The target is a rhodanese domain-containing protein from an Acidimicrobiia bacterium.

Target sequence: MLSEARGRIPRWSPTEAREAQQNGAILIDARDSGDIEREGSIPGSVVIPLSVLEWRIDPTSPFKLDELVDSAGPLIVVCNDGYSSSLAAARLRELGRFDAGDLIGGFRAWKLDGLPVD

Starting nanobody, numbered sequentially along the chain: QVQLVESGGGLAQAGGSLRLSCAASGRNFSAYLTAWFRQPPGKEREFVAAGNWGGSRTYYADSVKGRFTISRDNAKNTVYLQMNSLKPEDTAVYYCAALPFDKGHSASNVAYWGQGTQVTVSS

Folding the sequences together gives this model.
């Protein structure tokens, strides 16, 4: 399941993800609010709990976020360590969002690499 | 590390149609725009059309707007160029290309090229 998902999705190192974000990719922070409060967040990311992510991205959903549905750049899903985000990105691709991928190593790798944290 | 393989080229009469296919594979191919360029005889490669794998963006050169349609089949990792109302000036080698999502639509920005497929339109 995990290795199959990772074989189908784009995967971004923290440095690649930061450069992509600066150029129009959207980082989606799918971590629990407690983890965000405790560990910090990625500046400019869109916070969407994993439980509702599909509803925010699905263009037929009454709860869609237009900035995500209509983004020109790819979506990069972020979890704590880069495991659940791989499965989430794979599900977004099943819904037709084929540019959805995830952050290798998750938020913790981003922070460990010294990238900006709020 | 992106591979792109074109197919579907051939001979058509003016006013006819052809559909080109581009099968994509390799790491992170779906983070690029998939674009079509063409090289008419004796000319430089020129942009034709592009689309993102997210489904939100398509782009067309003015010379093909309304006649060509780019589409994708996610299950096959394949992008199509439906070419209708073909003209002799559409005669060219057509190339599939992986184009960074954040750069202009010129050949100099292309990250990966396919091998090309010949399209010939007779009058």

All structures and outcomes here come from computation, and none is an experimental measurement.

## Mutant 1: S30E

With S30E in CDR1, the nanobody is predicted to bind about as well as before. Serine hydrogen-bonds to the target's R93 and to the backbone of its F98, and also lies against F98. Glutamate trades these contacts for a salt bridge with R93 and packing against the target's P10. The binder's R27 gains a salt bridge to the target's E16, but its A31 and F101 lose some packing. Gains and losses appear to cancel, and the starting design stays.

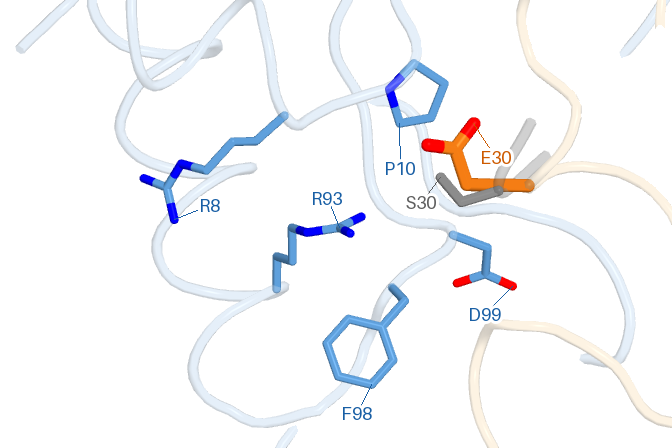
S30E beside the target's P10, R93 and F98, with the old side chain in gray, the new one in orange and target residues in blue. Throughout, dashed lines are the polar contacts of just the one model drawn; the text follows the consensus of the predictions, so the two can differ.

## Mutant 2: F101W

The CDR3 replacement F101W comes out ahead in the prediction. Phenylalanine rests on the target's A20, N23, G24, G73 and P74. Tryptophan gives up G24, reaches the target's W12 and adds a hydrogen bond to the backbone of N23. The binder's R27 also pairs with the target's E16. A broader ring system with an NH donor probably suits this patch of small side chains and accessible backbone. This mutant becomes the best design so far.

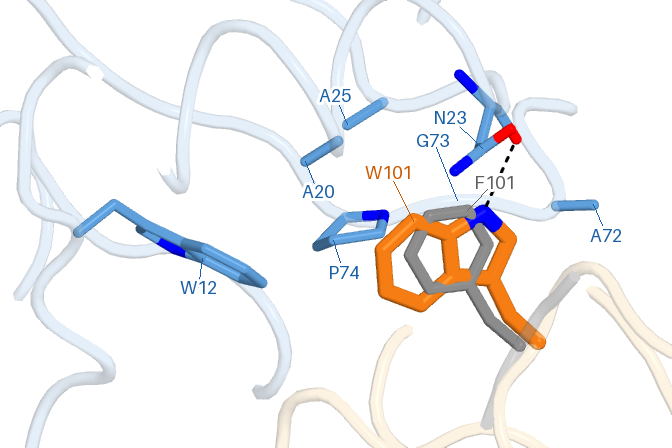
F101W among the target's W12, A20, N23, G73 and P74.

## Mutant 3: S30G

S30G is less likely to bind, by the model, than the F101W design. Without the serine hydroxyl, the hydrogen bonds to the target's R93 and F98 disappear, and glycine only grazes the surface. The binder's R27 and N52 lose polar contacts too. Glycine offers the arginine no side-chain partner and may also loosen CDR1, so serine is kept.

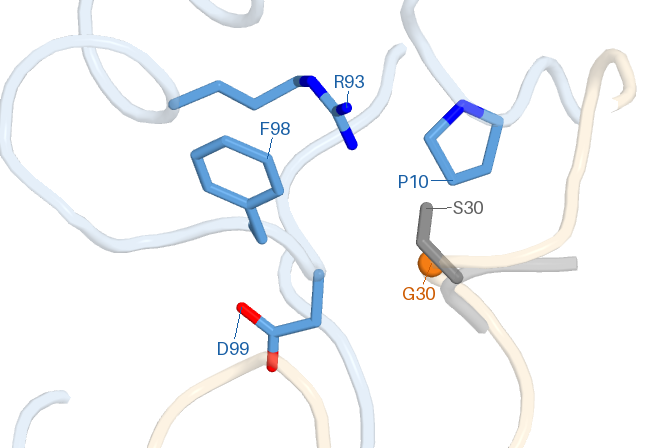
S30G near the target's P10, R93, F98 and D99.

## Mutant 4: R57Q

In CDR2, R57Q is predicted to bind worse and is set aside. Like arginine, glutamine hydrogen-bonds to the backbone of the target's D70 and touches its A72, so the contacts do not explain the result. One possibility is that a positive charge is useful near the acidic D70.

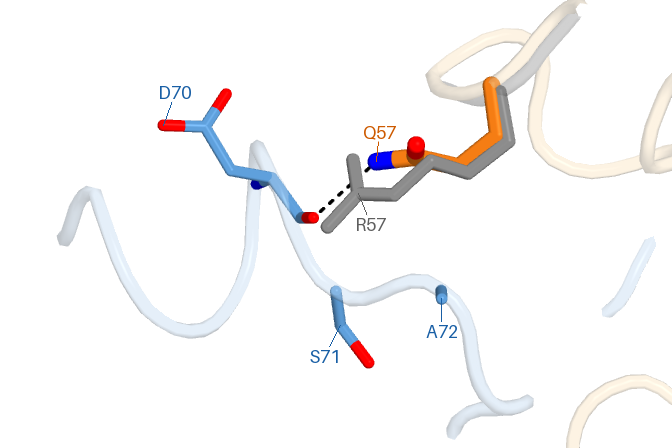
R57Q next to the target's D70, S71 and A72.

## Mutant 5: N52I

N52I falls far behind in the prediction. This CDR2 asparagine hydrogen-bonds to the backbone of the target's A72, which the branched, nonpolar isoleucine side chain cannot do. The model cannot place the mutant reliably, so its new contacts are unknown. A small polar side chain seems to suit this spot, and N52 stays.

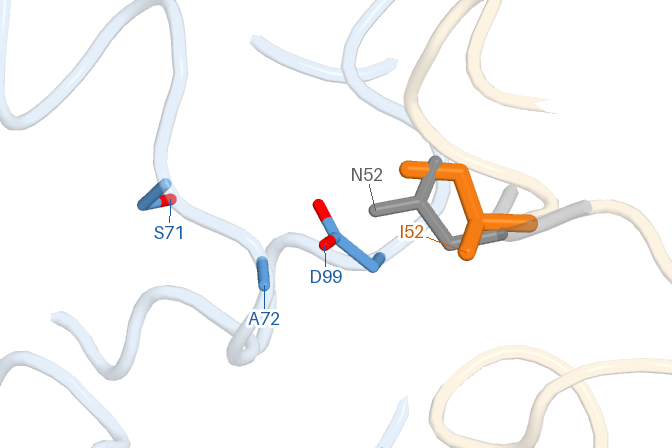
N52I with the target's S71, A72 and D99.

## Mutant 6: D102G

The model makes D102G, in CDR3, less likely to bind. Aspartate lies against the target's N23 and hydrogen-bonds to it, whereas glycine hardly reaches it. The binder's neighbouring W101 picks up the target's G24 but loses W12 and its own bond to N23. A backbone hydrogen bond between the binder's W53 and the target's F98 also goes. A side chain at 102 may help to steady the tryptophan, and the replacement is dropped.

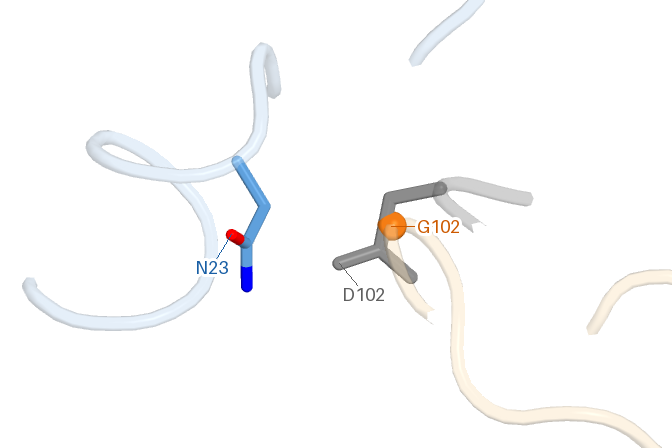
D102G opposite the target's N23.

## Mutant 7: N28F

N28F in CDR1 comes out behind the best design so far. Asparagine touches the target's P10 and hydrogen-bonds to the backbone of its R11. Phenylalanine spreads over P10, R11 and W12 but cannot make that bond, and the binder's R27 loses its own bond to the same backbone. The added nonpolar contact apparently does not make up for the lost polar pairing, so N28 remains.

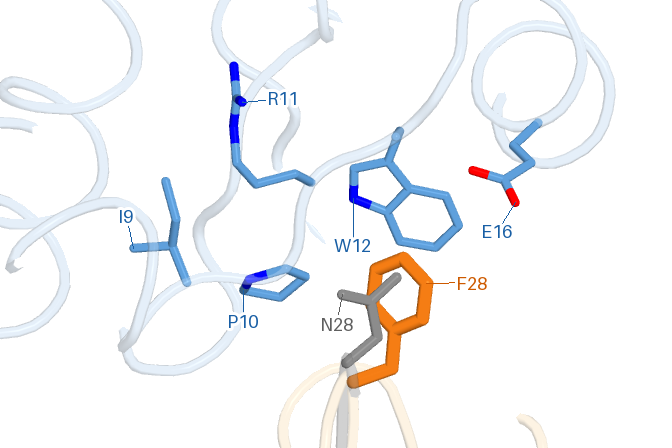
N28F along the target's P10, R11 and W12.

## Mutant 8: S30R

With S30R, the design is predicted to bind worse. Arginine reaches the target's P10 and the backbone of its R8, but it gives up serine's hydrogen bonds and brings a positive charge close to the target's R93. Despite some new contacts elsewhere, the binder's N52 and W53 lose their bonds to the target's backbone. Charge repulsion probably contributes, and the mutant is not kept.

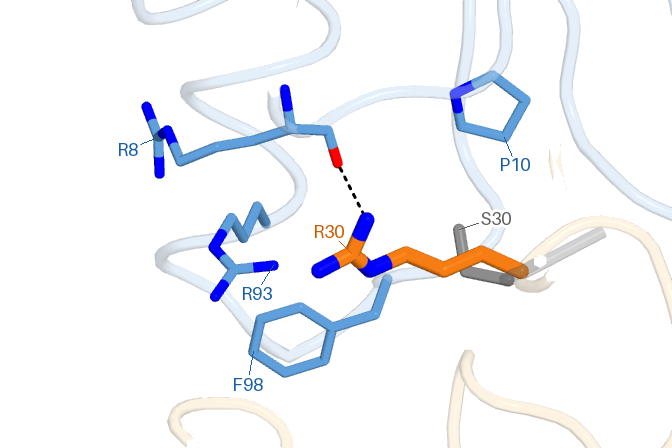
S30R amid the target's R8, P10, R93 and F98.

## Mutant 9: S30I

By the model, S30I is less likely to bind, and serine stays. Isoleucine sits against the target's P10 and D99 but cannot replace the hydrogen bonds to R93 and F98. The binder's W53 also loses its hold on F98. Glycine, arginine and isoleucine all lack a side-chain acceptor for R93, which may be their shared weakness.

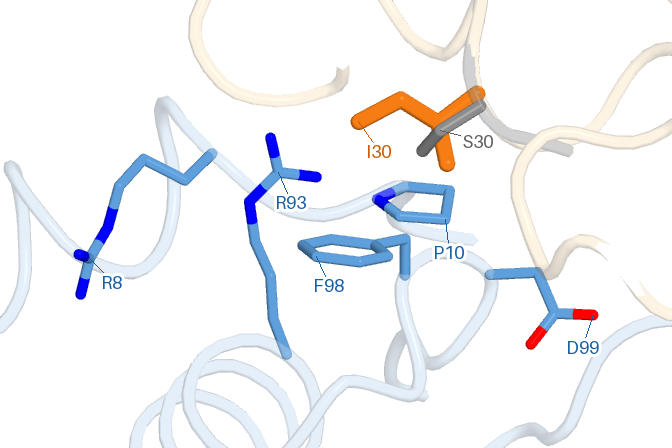
S30I near the target's P10, R93, F98 and D99.

## Mutant 10: S56Y

The CDR2 replacement S56Y is predicted to bind much worse and is discarded. Serine fits against the target's D70 and hydrogen-bonds to the backbone of its S71. Tyrosine does neither and merely brushes the target's P59, while the binder's N52 loses its bond to A72. The ring is probably too large to put its hydroxyl where serine's sits.

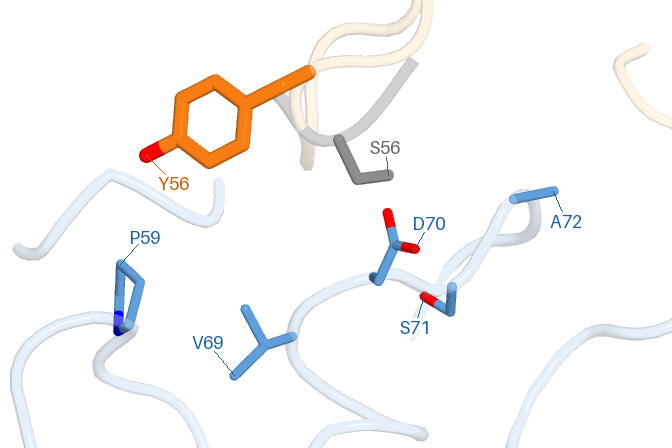
S56Y with the target's P59, D70, S71 and A72.

## Mutant 11: G54H

G54H, also in CDR2, ends up behind in the prediction. Glycine lies in light contact with the target's loop from G96 to D99. Histidine adds a hydrogen bond to the backbone of the target's V69 and leans on its R97, and the binder's R57 gains a salt bridge with D70. However, the binder's N52, W53 and S56 each lose a contact. Making room for the ring seems to disturb the rest of CDR2, so glycine is retained.

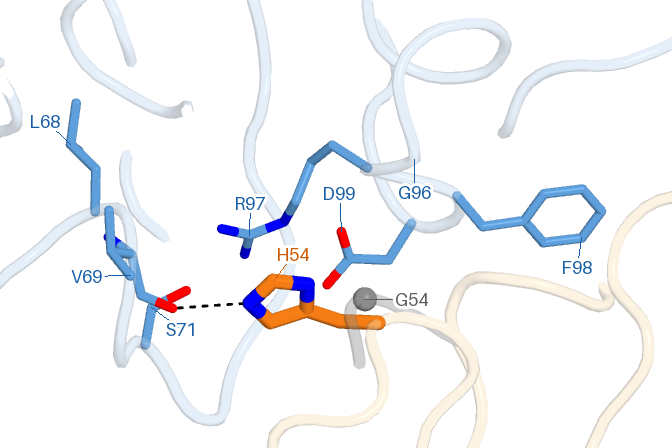
G54H near the target's V69, R97, F98 and D99.

## Mutant 12: S56N

S56N comes out about level in the prediction. Asparagine keeps the hydrogen bond to the backbone of the target's S71 and adds another to V69, but no longer rests against D70. The binder's N52 and R57 lose their contacts with the target's A72. Position 56 seems to tolerate a compact polar residue far better than a bulky ring. With no clear gain, serine stays.

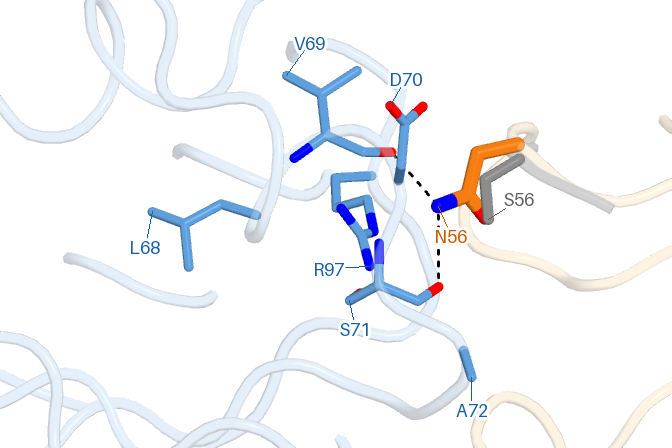
S56N beside the target's V69, D70, S71 and A72.

## Mutant 13: W101Y

The W101Y mutant is less likely to bind, by the model. Tyrosine covers much of the same patch and hydrogen-bonds to the backbone of the target's A20, but loses tryptophan's contact with W12 and its bond to N23. The binder's A31, W53 and D102 lose contacts as well. Neither phenylalanine nor tyrosine reaches W12, which suggests that the larger ring system matters. Tryptophan is kept.

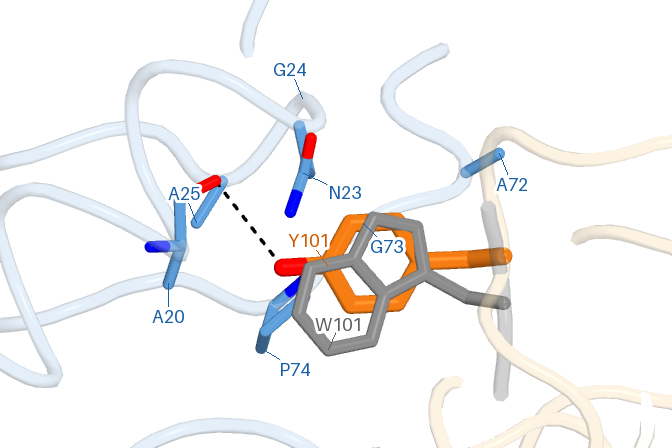
W101Y among the target's A20, N23, G24, A25, G73 and P74.

## Mutant 14: W53F

W53F in CDR2 is predicted to bind far worse and is not carried forward. Tryptophan lies against the target's F98, and the two residues share a backbone hydrogen bond. The mutant yields no trustworthy arrangement of the complex, so the contacts cannot tell us why it fares so badly. An aromatic ring alone is apparently not enough here.

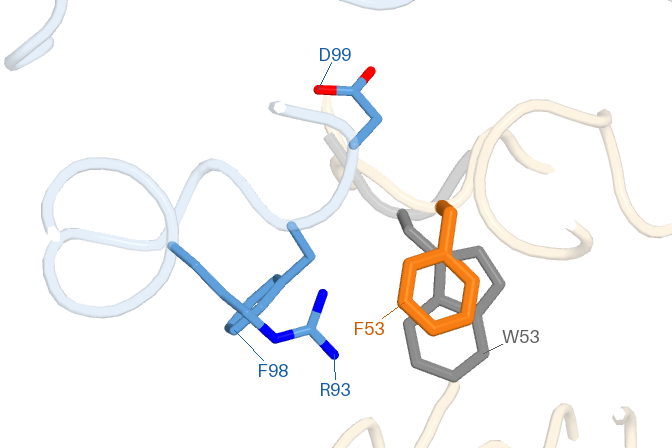
W53F with the target's R93, F98 and D99.

## Mutant 15: S30E

S30E, now made on the design carrying W101, comes out ahead in the prediction. Serine's hydrogen bonds again give way to a salt bridge with the target's R93, and this time glutamate lies against R93 and F98 as well as P10. The binder's W101 gains the target's A25, although A31 loses the target's P10 and W53 loses its backbone bond to F98.

The same replacement made no clear difference in the starting design, so its value seems to depend on the rest of the interface, perhaps through a closer fit around the charge pair. F101W/S30E is now the best design so far.

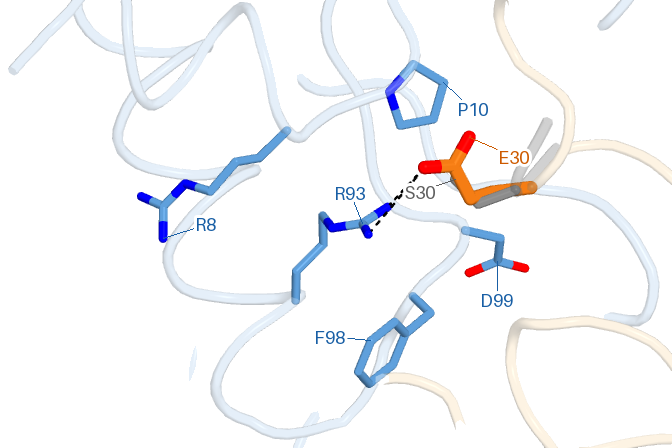
S30E beside the target's P10, R93 and F98.

## Mutant 16: D102Y

Adding D102Y makes the design far more likely to bind, by the model. In the F101W/S30E design, aspartate touches the target's N23 without hydrogen-bonding to it. Tyrosine touches the same residue, so the contacts do not account for so large a gain. Its ring may cover N23 more fully, or shedding an unpaired charge may help, although the glycine mutant suggests that removing the charge is not sufficient. The replacement is carried forward.

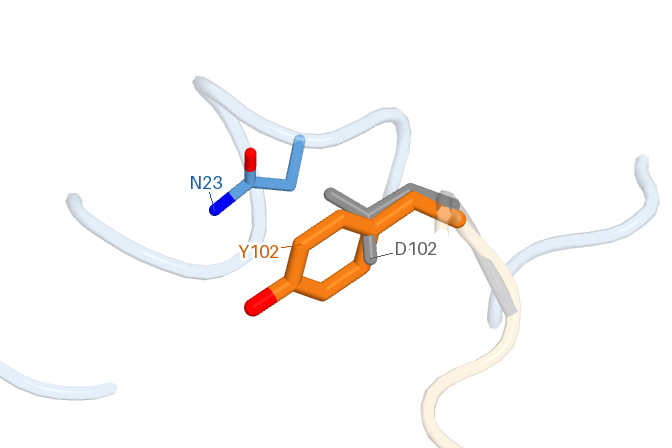
D102Y against the target's N23.

## Mutant 17: W101L

W101L lands far behind the best design so far in the prediction. Tryptophan spans the target's W12, A20, N23, A25, A72, G73 and P74. Leucine rests only on G24 and A72, with a hydrogen bond from its backbone to N23. The whole nanobody shifts: its N28 moves from the target's P10 and R11 to W12, and its E30 loses the salt bridge with R93. The large ring probably helps set the position of the entire binder, and it stays.

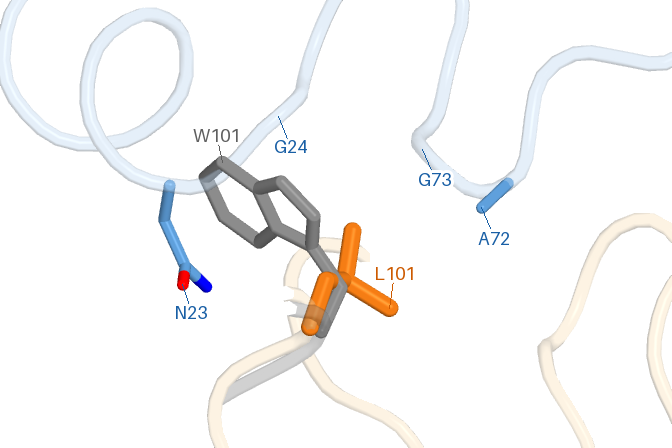
W101L near the target's N23, G24, A72 and G73, with the old binder laid onto the new pose.

## Mutant 18: W53V

With W53V, the nanobody is predicted to bind worse. Valine still touches the target's F98 and adds D99, but the binder's N52 and S56 lose their contacts along the target's D70 to A72. Tryptophan may therefore support the placement of CDR2, and it is kept. The contacts do not explain why valine costs less than phenylalanine did on the earlier design.

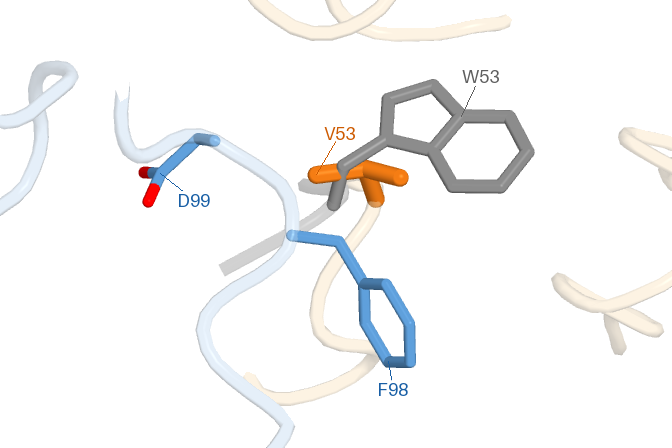
W53V next to the target's F98 and D99.

## The resulting design

The best design overall is S30E/F101W/D102Y. It is predicted to bind far better than the starting nanobody, and the model is confident of its interface.

Final sequence: QVQLVESGGGLAQAGGSLRLSCAASGRNFEAYLTAWFRQPPGKEREFVAAGNWGGSRTYYADSVKGRFTISRDNAKNTVYLQMNSLKPEDTAVYYCAALPWYKGHSASNVAYWGQGTQVTVSS

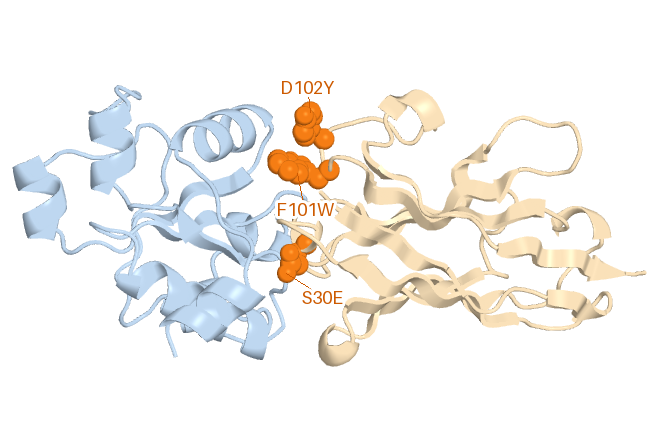
The whole final complex, with the target in pale blue, the binder in pale orange and the side chains that differ from the start as orange spheres.

## What this target wants from a binder

In CDR3, the predictions favor tryptophan at 101, spanning the target's surface from W12 to P74 and bonding to the backbone of N23. Beside it they favor tyrosine at 102, against N23. Smaller side chains at 101 and glycine at 102 are to be avoided.

In CDR1, they favor a hydrogen-bond acceptor at 30 facing the target's R93, preferably glutamate once W101 is present, over glycine, isoleucine or a positive charge. Asparagine at 28, bonded to the backbone of the target's R11, is preferred to phenylalanine.

In CDR2, they favor the starting residues: asparagine at 52, a compact polar residue at 56 and arginine at 57 to meet the target's backbone from D70 to A72, with tryptophan at 53 against F98 and glycine at 54. Here the predictions argue against added bulk or nonpolar replacements that cost existing hydrogen bonds, even when the new side chain makes contacts of its own.